# Reshaping a Minibinder for a CoA-Binding Domain, One Swap at a Time

The target is a CoA-binding domain-containing protein from Agaricomycetes, and the sequence shown may be one domain of it. The binder is a minibinder of 66 residues.

Target sequence: MAAAAEIKKAFLSAPKYAVVGASKDQSKFGTKVLKWYLARDKDATPIHPKEDELEGITALRALTDLPDPTKTSVSIITPAKVTLGVLEQAKALSIPALWLQPGAEDEAVVKYIKENLADRVIYGGPCILVEGDSIIRSLS

Starting binder sequence: QLPKMLSRKEVEKLVKKKFGDKFDDFKKKNPEKFEEFLKSYEILQRKYGMEDPEKFALILFKGRMQ

Modelled complex:
């Protein structure tokens, strides 16, 4: 079982990232997360059910469309009901690491994580916009 | 109108109103984690300007209690 700090390091060691929950709206949490990756030259792909392009990047419709799901860390900034479905897809695809931003989980989501995705998910308050840079520095 | 960033006192009053005894228990047992929450809120609002700062404060604090 990996410690919480090790899960965060593993998340930010990935060669690829996906962001579920970005939009065209520049004020939204998910859009700020996508931009956070891009400002740091991370290979980040937005996942959106309808938009063809976000922040100049071609968007994919679902995690099932990822070319390299087992090499992709996934940020999730969605309502809990949507989050649960995304986690079910992530389990089926063997996504190695997931980061739920504050607001993305409820009791049902936490139960699912503990039963199905133990040691692969950051949840319960940590925010990549606050912690991500210090974690990246710890990897060099 | 630009959304106002809540002061520390306003944030505490808001989370106390919303969460009641759960907030009191959290702060008593975890004063350092409450300080971390306040700092995170300030960083996020100052640097990123999250829309609906009251709702965002509640979302951020709720995540910390879990």
């Amino acid at each position: 079982m990996a410690a919480a700090a090790e899960i965060k390091k593993a998340f930010l060691s990935a060669p690829k990232y996906a962001v579920v929950g970005a939009s065209k709206d520049q004020s939204k949490f998910g859009t700020k997360v996508l931009k956070w990756y891009l400002a740091r030259d991370k290979d980040a792909t937005p996942i959106h059910p309808k938009e063809d392009e976000l922040e100049g990047i071609t968007a994919l419709r679902a995690l099932t469309d990822l070319p390299d799901p087992t090499k992709t860390s996934v940020s999730i900034i969605t309502p809990a009901k949507v989050t649960l479905g995304v986690l079910e897809q992530a389990k089926a695809l063997s996504i190695p690491a997931l980061w739920l931003q504050p607001g993305a989980e409820d009791e049902a989501v936490v139960k699912y994580i503990k039963e199905n995705l133990a040691d692969r998910v950051i949840y319960g308050g940590p925010c990549i916009l606050v912690e991500g840079d210090s974690i990246i520095r710890s990897l060099s | 109108q630009l959304p106002k960033m809540l002061s520390r006192k306003e944030v505490e009053k808001l989370v106390k109103k919303k969460f009641g005894d759960k907030f009191d228990d959290f702060k008593k047992k975890n004063p350092e984690k409450f300080e971390e929450f306040l700092k995170s809120y300030e960083i996020l609002q100052r640097k990123y300007g999250m829309e609906d700062p009251e709702k965002f404060a509640l979302i951020l604090f709720k995540g910390r209690m879990q």

Nobody has measured binding for these designs; every structure and every effect described here was computed by a structure prediction model.

The site on the target is a mixed surface. Helices supply F29, K32, W36, E107, V110, L129 and V130, while loops supply S27, P102, G103, E105, D106 and the stretch from Y123 to C127. It therefore offers greasy patches, a positive lysine, a cluster of acids around E105, and a loop rich in glycine and proline.

Each trial made one swap in the parent, meaning the best design so far. A swap predicted to strengthen binding was kept, and its design became the new parent; otherwise the parent stayed as it was. The starting design was the first parent, and the model could not place it on the target with confidence, so its contacts were unknown.

## Trial 1: M to L at position 50

The first swap was M to L at position 50, in a binder loop. It exchanged one greasy side chain for another, shorter and branched. What M50 touched could not be said, because the parent had no reliable placement.

The swap was predicted to weaken binding, and M50 stayed. The leucine version had no trustworthy placement either, so the contacts offer no explanation.

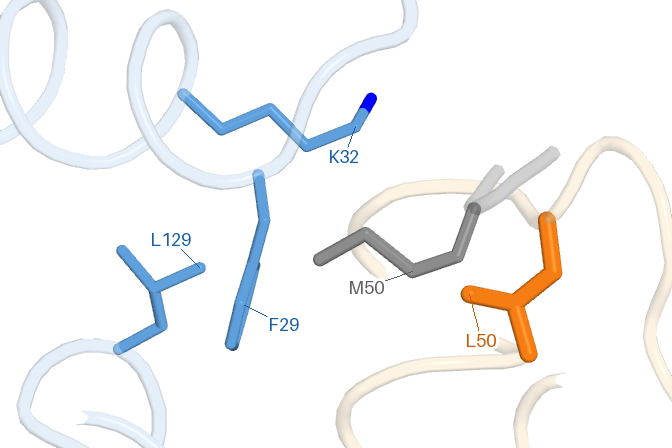
Close-up of M to L at position 50, with the old side chain in gray, the new one in orange and target residues F29, K32 and L129 in blue. Throughout, dashed lines are the polar contacts of just the one model drawn; the text counts only contacts that most of the models share.

## Trial 2: R to Y at position 64

Position 64 lies in helix 4 of the binder, near the end of the chain. The swap was R to Y, replacing a long, positively charged side chain with an aromatic one. The contacts of R64 were unknown, again for want of a dependable pose.

The tyrosine design was computed to be a far stronger binder and became the new parent. The model now placed the binder with confidence, with Y64 resting against the target's G125. A likely reason is that the aromatic ring offers a broad surface to a residue that has no side chain of its own.

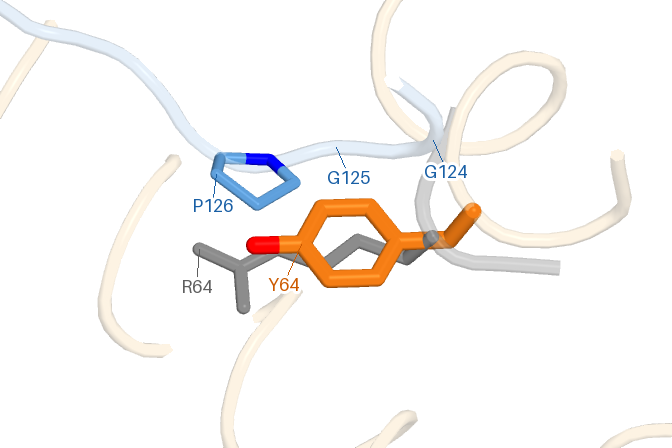
Close-up of R to Y at position 64, with target residues G124, G125 and P126 drawn.

## Trial 3: F to M at position 56

In the parent, F56 in helix 4 packed against F29 of the target, one aromatic residue against another. The swap was F to M, which kept the position greasy but removed the ring.

Methionine was predicted to weaken binding greatly, so F56 was retained. The confident placement vanished, leaving no new contacts to read. Methionine's flexible chain was probably a poor substitute for the flat ring facing F29.

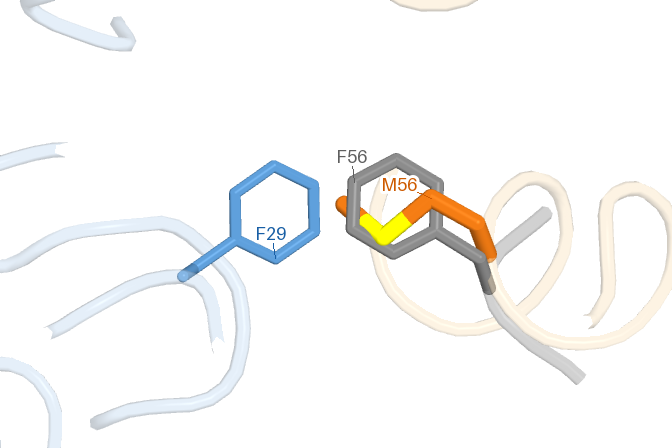
Close-up of F to M at position 56, with target residue F29 drawn.

## Trial 4: Y to A at position 64

This trial returned to Y64, which packed on G125 of the target. The swap, Y to A, cut the side chain back to a single methyl group.

The alanine design was expected to be a much weaker binder, and Y64 stayed. A64 made only slight contact with G124 and G125. Two contacts elsewhere also disappeared: the salt bridge from the binder's E51 to the target's K28, and the packing of the binder's Q66 on V110. The simplest inference is that alanine was too small to replace the ring's contact surface.

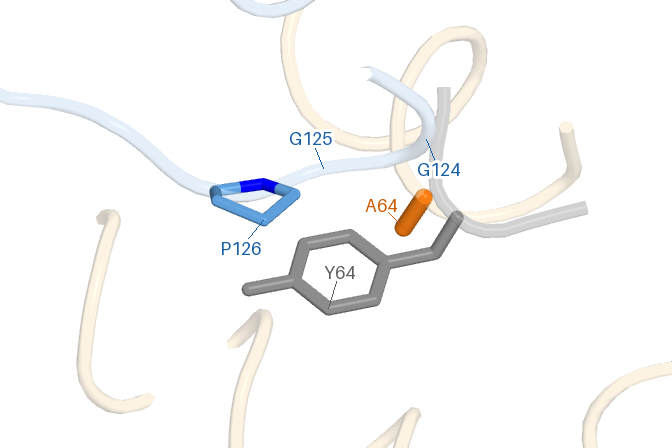
Close-up of Y to A at position 64, with target residues G124, G125 and P126 drawn.

## Trial 5: L to F at position 44

L44 sits in helix 3 of the binder, where it packed against C127, L129 and V130 of the target. The swap was L to F, still greasy but larger.

Phenylalanine strongly underperformed the parent in silico, and L44 was kept. The model no longer found a placement it could trust. The bigger ring may not have fitted the space that leucine filled.

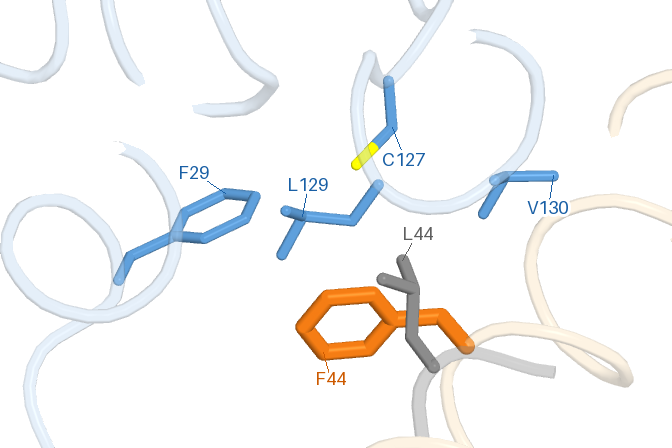
Close-up of L to F at position 44, with target residues F29, C127, L129 and V130 drawn.

## Trial 6: L to G at position 44

The same leucine, with the same three target neighbors, was next tested in the opposite direction. L to G removed the side chain altogether.

This too was computed to be highly unfavorable, and the parent did not change. Confidence in the pose was lost again. Glycine has no side chain with which to cover C127, L129 and V130, which probably explains much of the effect.

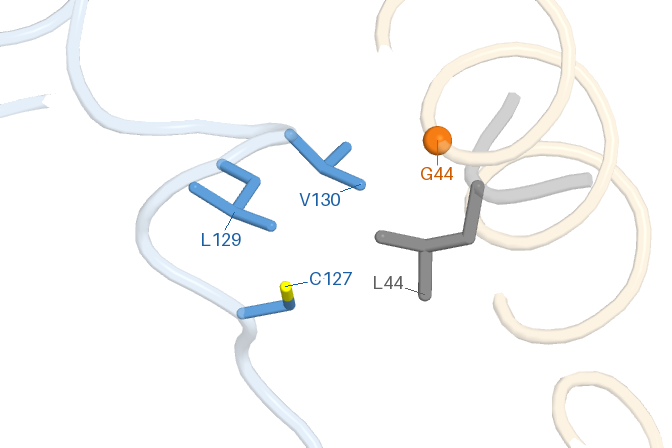
Close-up of L to G at position 44, with target residues C127, L129 and V130 drawn.

## Trial 7: G to Q at position 63

G63, in helix 4 beside Y64, made only light contact with E105, G124 and G125 of the target. The swap was G to Q, adding a long polar side chain.

Glutamine was predicted to weaken binding, so the glycine remained. Yet Q63 gained local contacts: it packed on P102, E105 and G124, and its side chain hydrogen-bonded to the backbone of E105. Meanwhile the binder's Q66 lost its packing on E105 and V110. The long side chain may have cost more at its neighbor's contacts than it earned at its own.

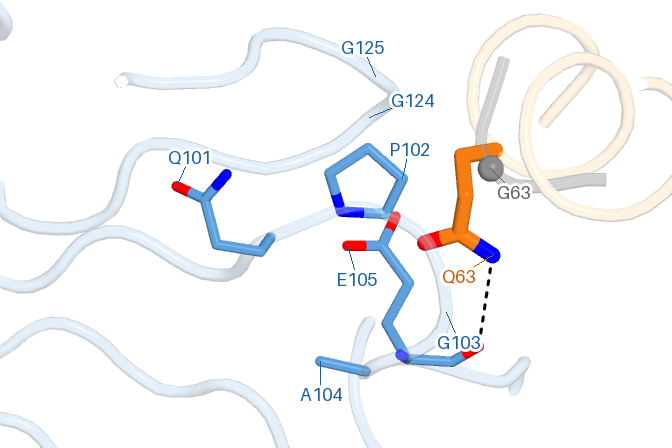
Close-up of G to Q at position 63, with target residues Q101 to E105, G124 and G125 drawn.

## Trial 8: E to D at position 36

E36, in helix 3, lay near the target's E131, a pairing of like charges. The swap was E to D, which kept the negative charge on a shorter side chain.

The two designs were computed to be about equal, and the parent was left alone. D36 had no steady contact with the target. Elsewhere, the binder's E51 exchanged its salt bridge with K28 for packing on S27. Shortening the acid probably eased the repulsion, but any benefit was too small to show.

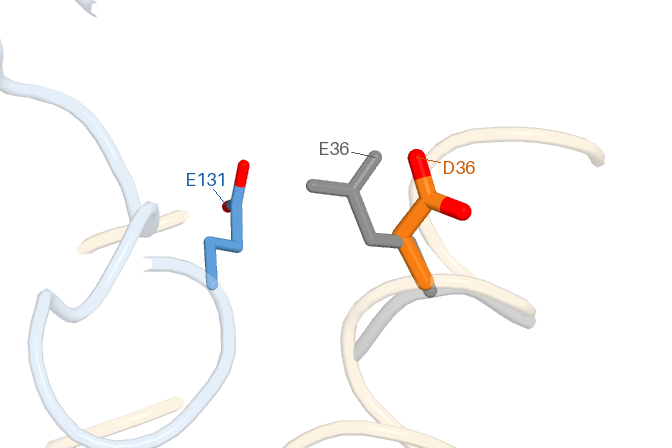
Close-up of E to D at position 36, with target residue E131 drawn.

## Trial 9: G to I at position 63

Position 63 came up again, with G63 still lightly touching E105, G124 and G125. This time the swap was G to I, bringing in a bulky, greasy, branched side chain.

Isoleucine was expected to be a far weaker binder, and G63 stayed in place. No dependable pose remained. Its bulk was probably hard to accommodate where glycine had sat so close to the target loops.

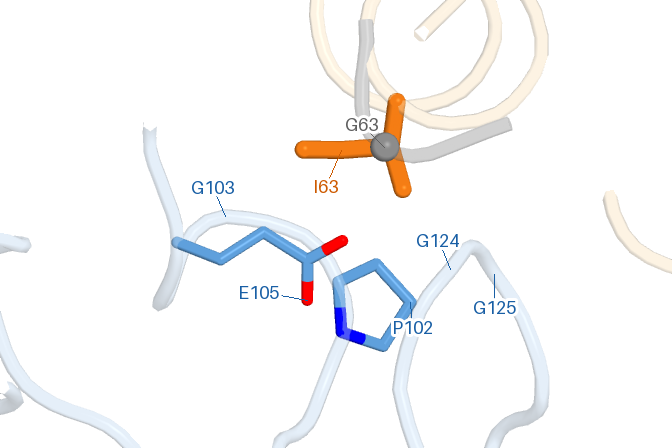
Close-up of G to I at position 63, with target residues P102, G103, E105, G124 and G125 drawn.

## Trial 10: S to E at position 40

S40, in helix 3, grazed V130 of the target. The swap was S to E, turning a small polar residue into a longer, negatively charged one.

The prediction was of much weaker binding, so the serine was retained. The model lost its confident placement. A negative charge next to a greasy valine is a plausible cause.

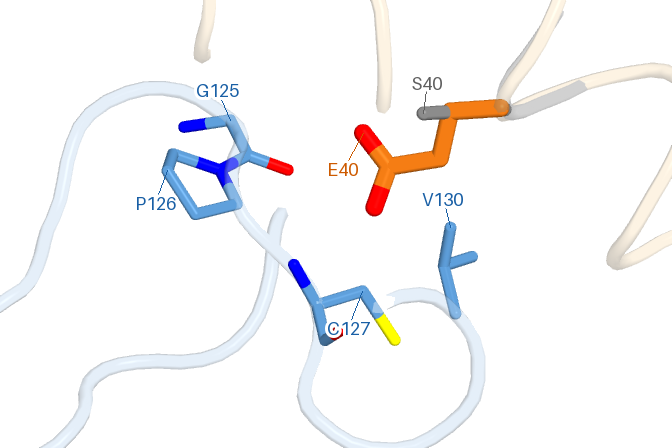
Close-up of S to E at position 40, the variant laid onto the earlier design's pose, with target residues G125, P126, C127 and V130 drawn.

## Trial 11: Y to E at position 64

Y64 still packed on G125. Here the swap was Y to E, trading the aromatic ring for a flexible, negatively charged chain.

Glutamate was computed to be far less favorable, and Y64 was kept once more. No reliable pose survived. Losing the ring probably mattered, as it seemed to with alanine, though charge may also have played a part.

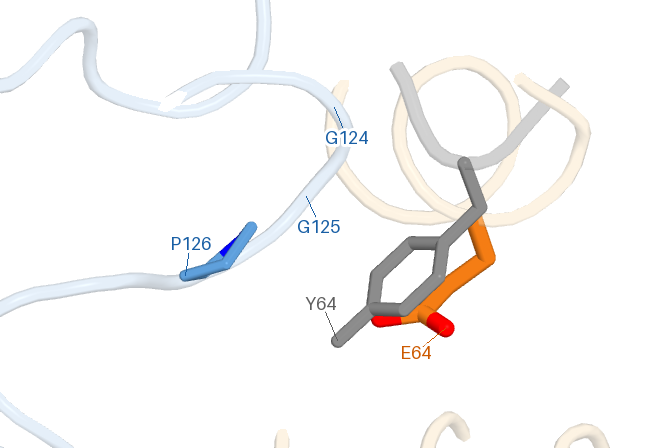
Close-up of Y to E at position 64, with target residues G124, G125 and P126 drawn.

## Trial 12: L to Q at position 60

L60, in helix 4, packed on P102 of the target. The swap was L to Q, similar in size but polar.

Glutamine underperformed the parent in silico, and L60 stayed. Q60 still packed on P102, so the local contact does not account for the loss. Elsewhere, the binder's E51 gained packing on S27, while Y48 lost its packing on K32. A polar group facing proline may simply have been a poorer match than a greasy one.

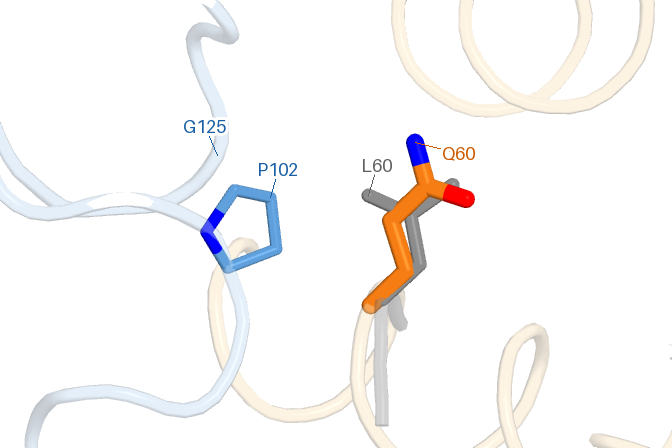
Close-up of L to Q at position 60, with target residues P102 and G125 drawn.

## Trial 13: Q to Y at position 66

Q66 is the binder's last residue, in a loop after helix 4. It packed on E105, D106 and V110 of the target. The swap was Q to Y, polar amide to aromatic ring.

Tyrosine was predicted to strengthen binding, and the design carrying both Y64 and Y66 became the parent. Y66 kept all three contacts and added E107, although the salt bridge from the binder's E51 to K28 was lost. The larger aromatic surface probably helped cover this mixed patch of acids and valine.

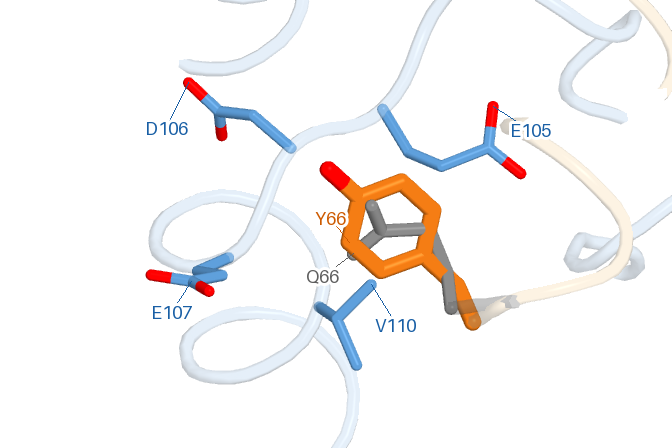
Close-up of Q to Y at position 66, with target residues E105, D106, E107 and V110 drawn.

## Trial 14: M to E at position 50

Now that the pose was readable, M50 could be seen packing on F29 and K32 of the target. The swap was M to E, a greasy side chain for a negatively charged one near a lysine.

The glutamate design was expected to be a much weaker binder, and M50 remained. E50 did form a salt bridge with K32, but the packing on F29 was gone, as was the hydrogen bond from the backbone of the binder's Y48 to K32. The new charge pairing apparently did not repay the lost greasy contact.

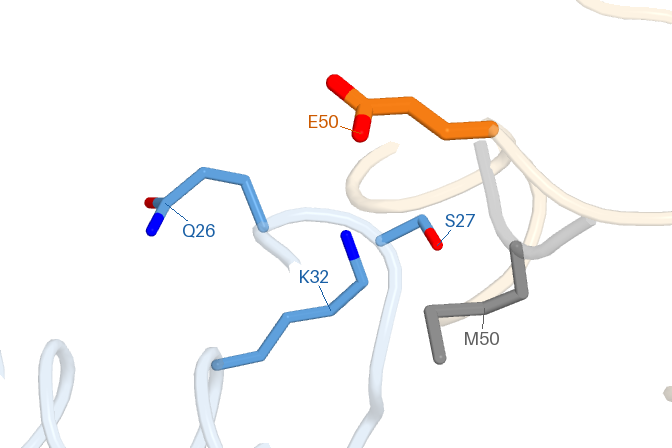
Close-up of M to E at position 50, the old binder laid onto the new pose, with target residues Q26, S27 and K32 drawn.

## Trial 15: F to Y at position 56

F56 still packed against F29. The swap was F to Y, which kept the ring and added a hydroxyl group.

Despite its modesty, the change was predicted to weaken binding greatly, and F56 was kept. Y56 packed on F29 just as its predecessor had, so the contacts do not explain the result. The added polar group may have been unwelcome in greasy surroundings, but that is only a guess.

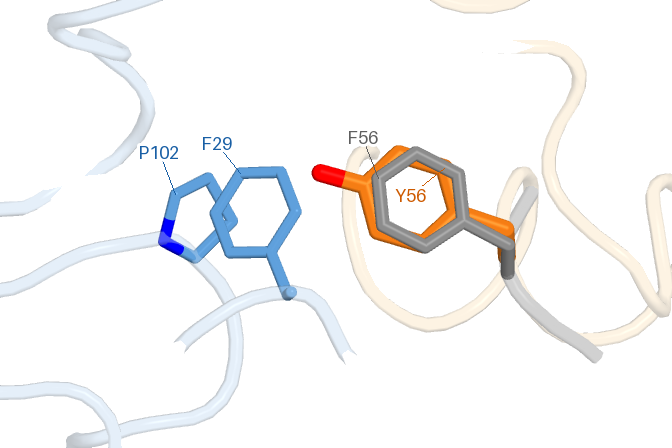
Close-up of F to Y at position 56, with target residues F29 and P102 drawn.

## Trial 16: L to K at position 60

L60 continued to pack on P102. The swap was L to K, putting a long, positively charged chain in its place.

Lysine was computed to be highly unfavorable, so L60 stayed. The confident pose was lost. As with glutamine here, a polar end probably suited the proline less well, and lysine also brought a full charge.

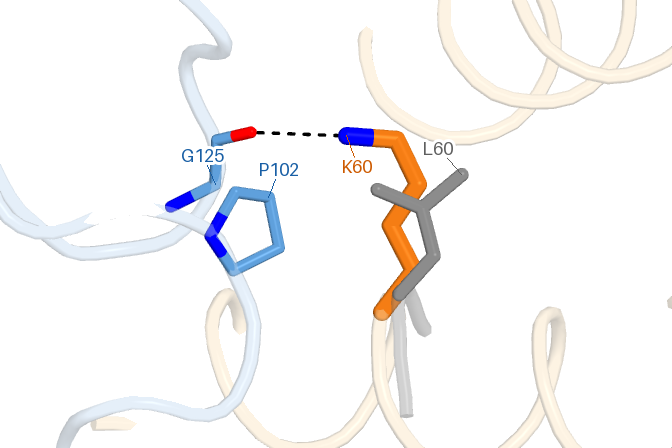
Close-up of L to K at position 60, with target residues P102 and G125 drawn.

## Trial 17: G to S at position 63

G63 still had only its light contact with E105, G124 and G125. The swap was G to S, adding a small side chain with a hydroxyl group.

Serine outperformed the parent in silico and was carried forward. S63 packed on P102, and its side chain hydrogen-bonded to E105 and to the backbone of G125. It was probably small enough to fit where bulkier residues had fared poorly, yet polar enough to bond.

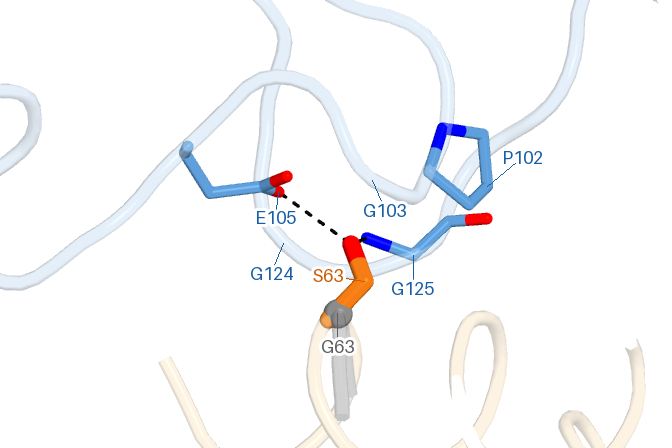
Close-up of G to S at position 63, with target residues P102, G103, E105, G124 and G125 drawn.

## The best design

The design from this last trial was the overall best. It carried S63, Y64 and Y66, was predicted to bind far more strongly than the starting design, and had a confidently modelled interface.

Final binder sequence: QLPKMLSRKEVEKLVKKKFGDKFDDFKKKNPEKFEEFLKSYEILQRKYGMEDPEKFALILFKSYMY

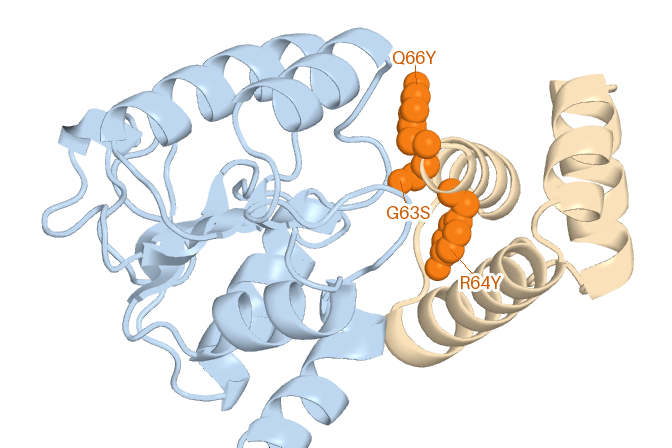
The whole final complex, with the target in pale blue, the binder in pale orange and the side chains that differ from the start as orange spheres.

## What this target wants from a binder

The predictions favored a greasy core with aromatic and small polar residues at the end of helix 4. At position 44, leucine suited C127, L129 and V130, while both a larger ring and no side chain were strongly disfavored. Position 56 called for phenylalanine against F29; neither methionine nor tyrosine replaced it. Position 60 favored leucine against P102 over polar glutamine and, more strongly, over charged lysine. Methionine was the best residue tried at position 50, though leucine was tested there only before a reliable pose existed.

Near the chain's end, position 64 favored tyrosine on G125 over arginine, alanine and glutamate. Position 66 favored tyrosine over glutamine beside E105, D106, E107 and V110, on the evidence of a single swap. Position 63 needed something small: serine was best, glycine was tolerated, and glutamine and isoleucine were disfavored.

The predictions advise against placing a negative charge at positions 40, 50 or 64, even where a lysine is within reach. At position 36, the choice between glutamate and aspartate made little difference. The binder's I43, Y48 and E51 also touched the target in the final model, but they were never swapped, so their importance remains open.

The broader lesson is that a new contact is not automatically a gain. Q63 and E50 each formed one and were still predicted to bind less well, so a swap is best judged by what the whole interface keeps as well as by what the new side chain adds.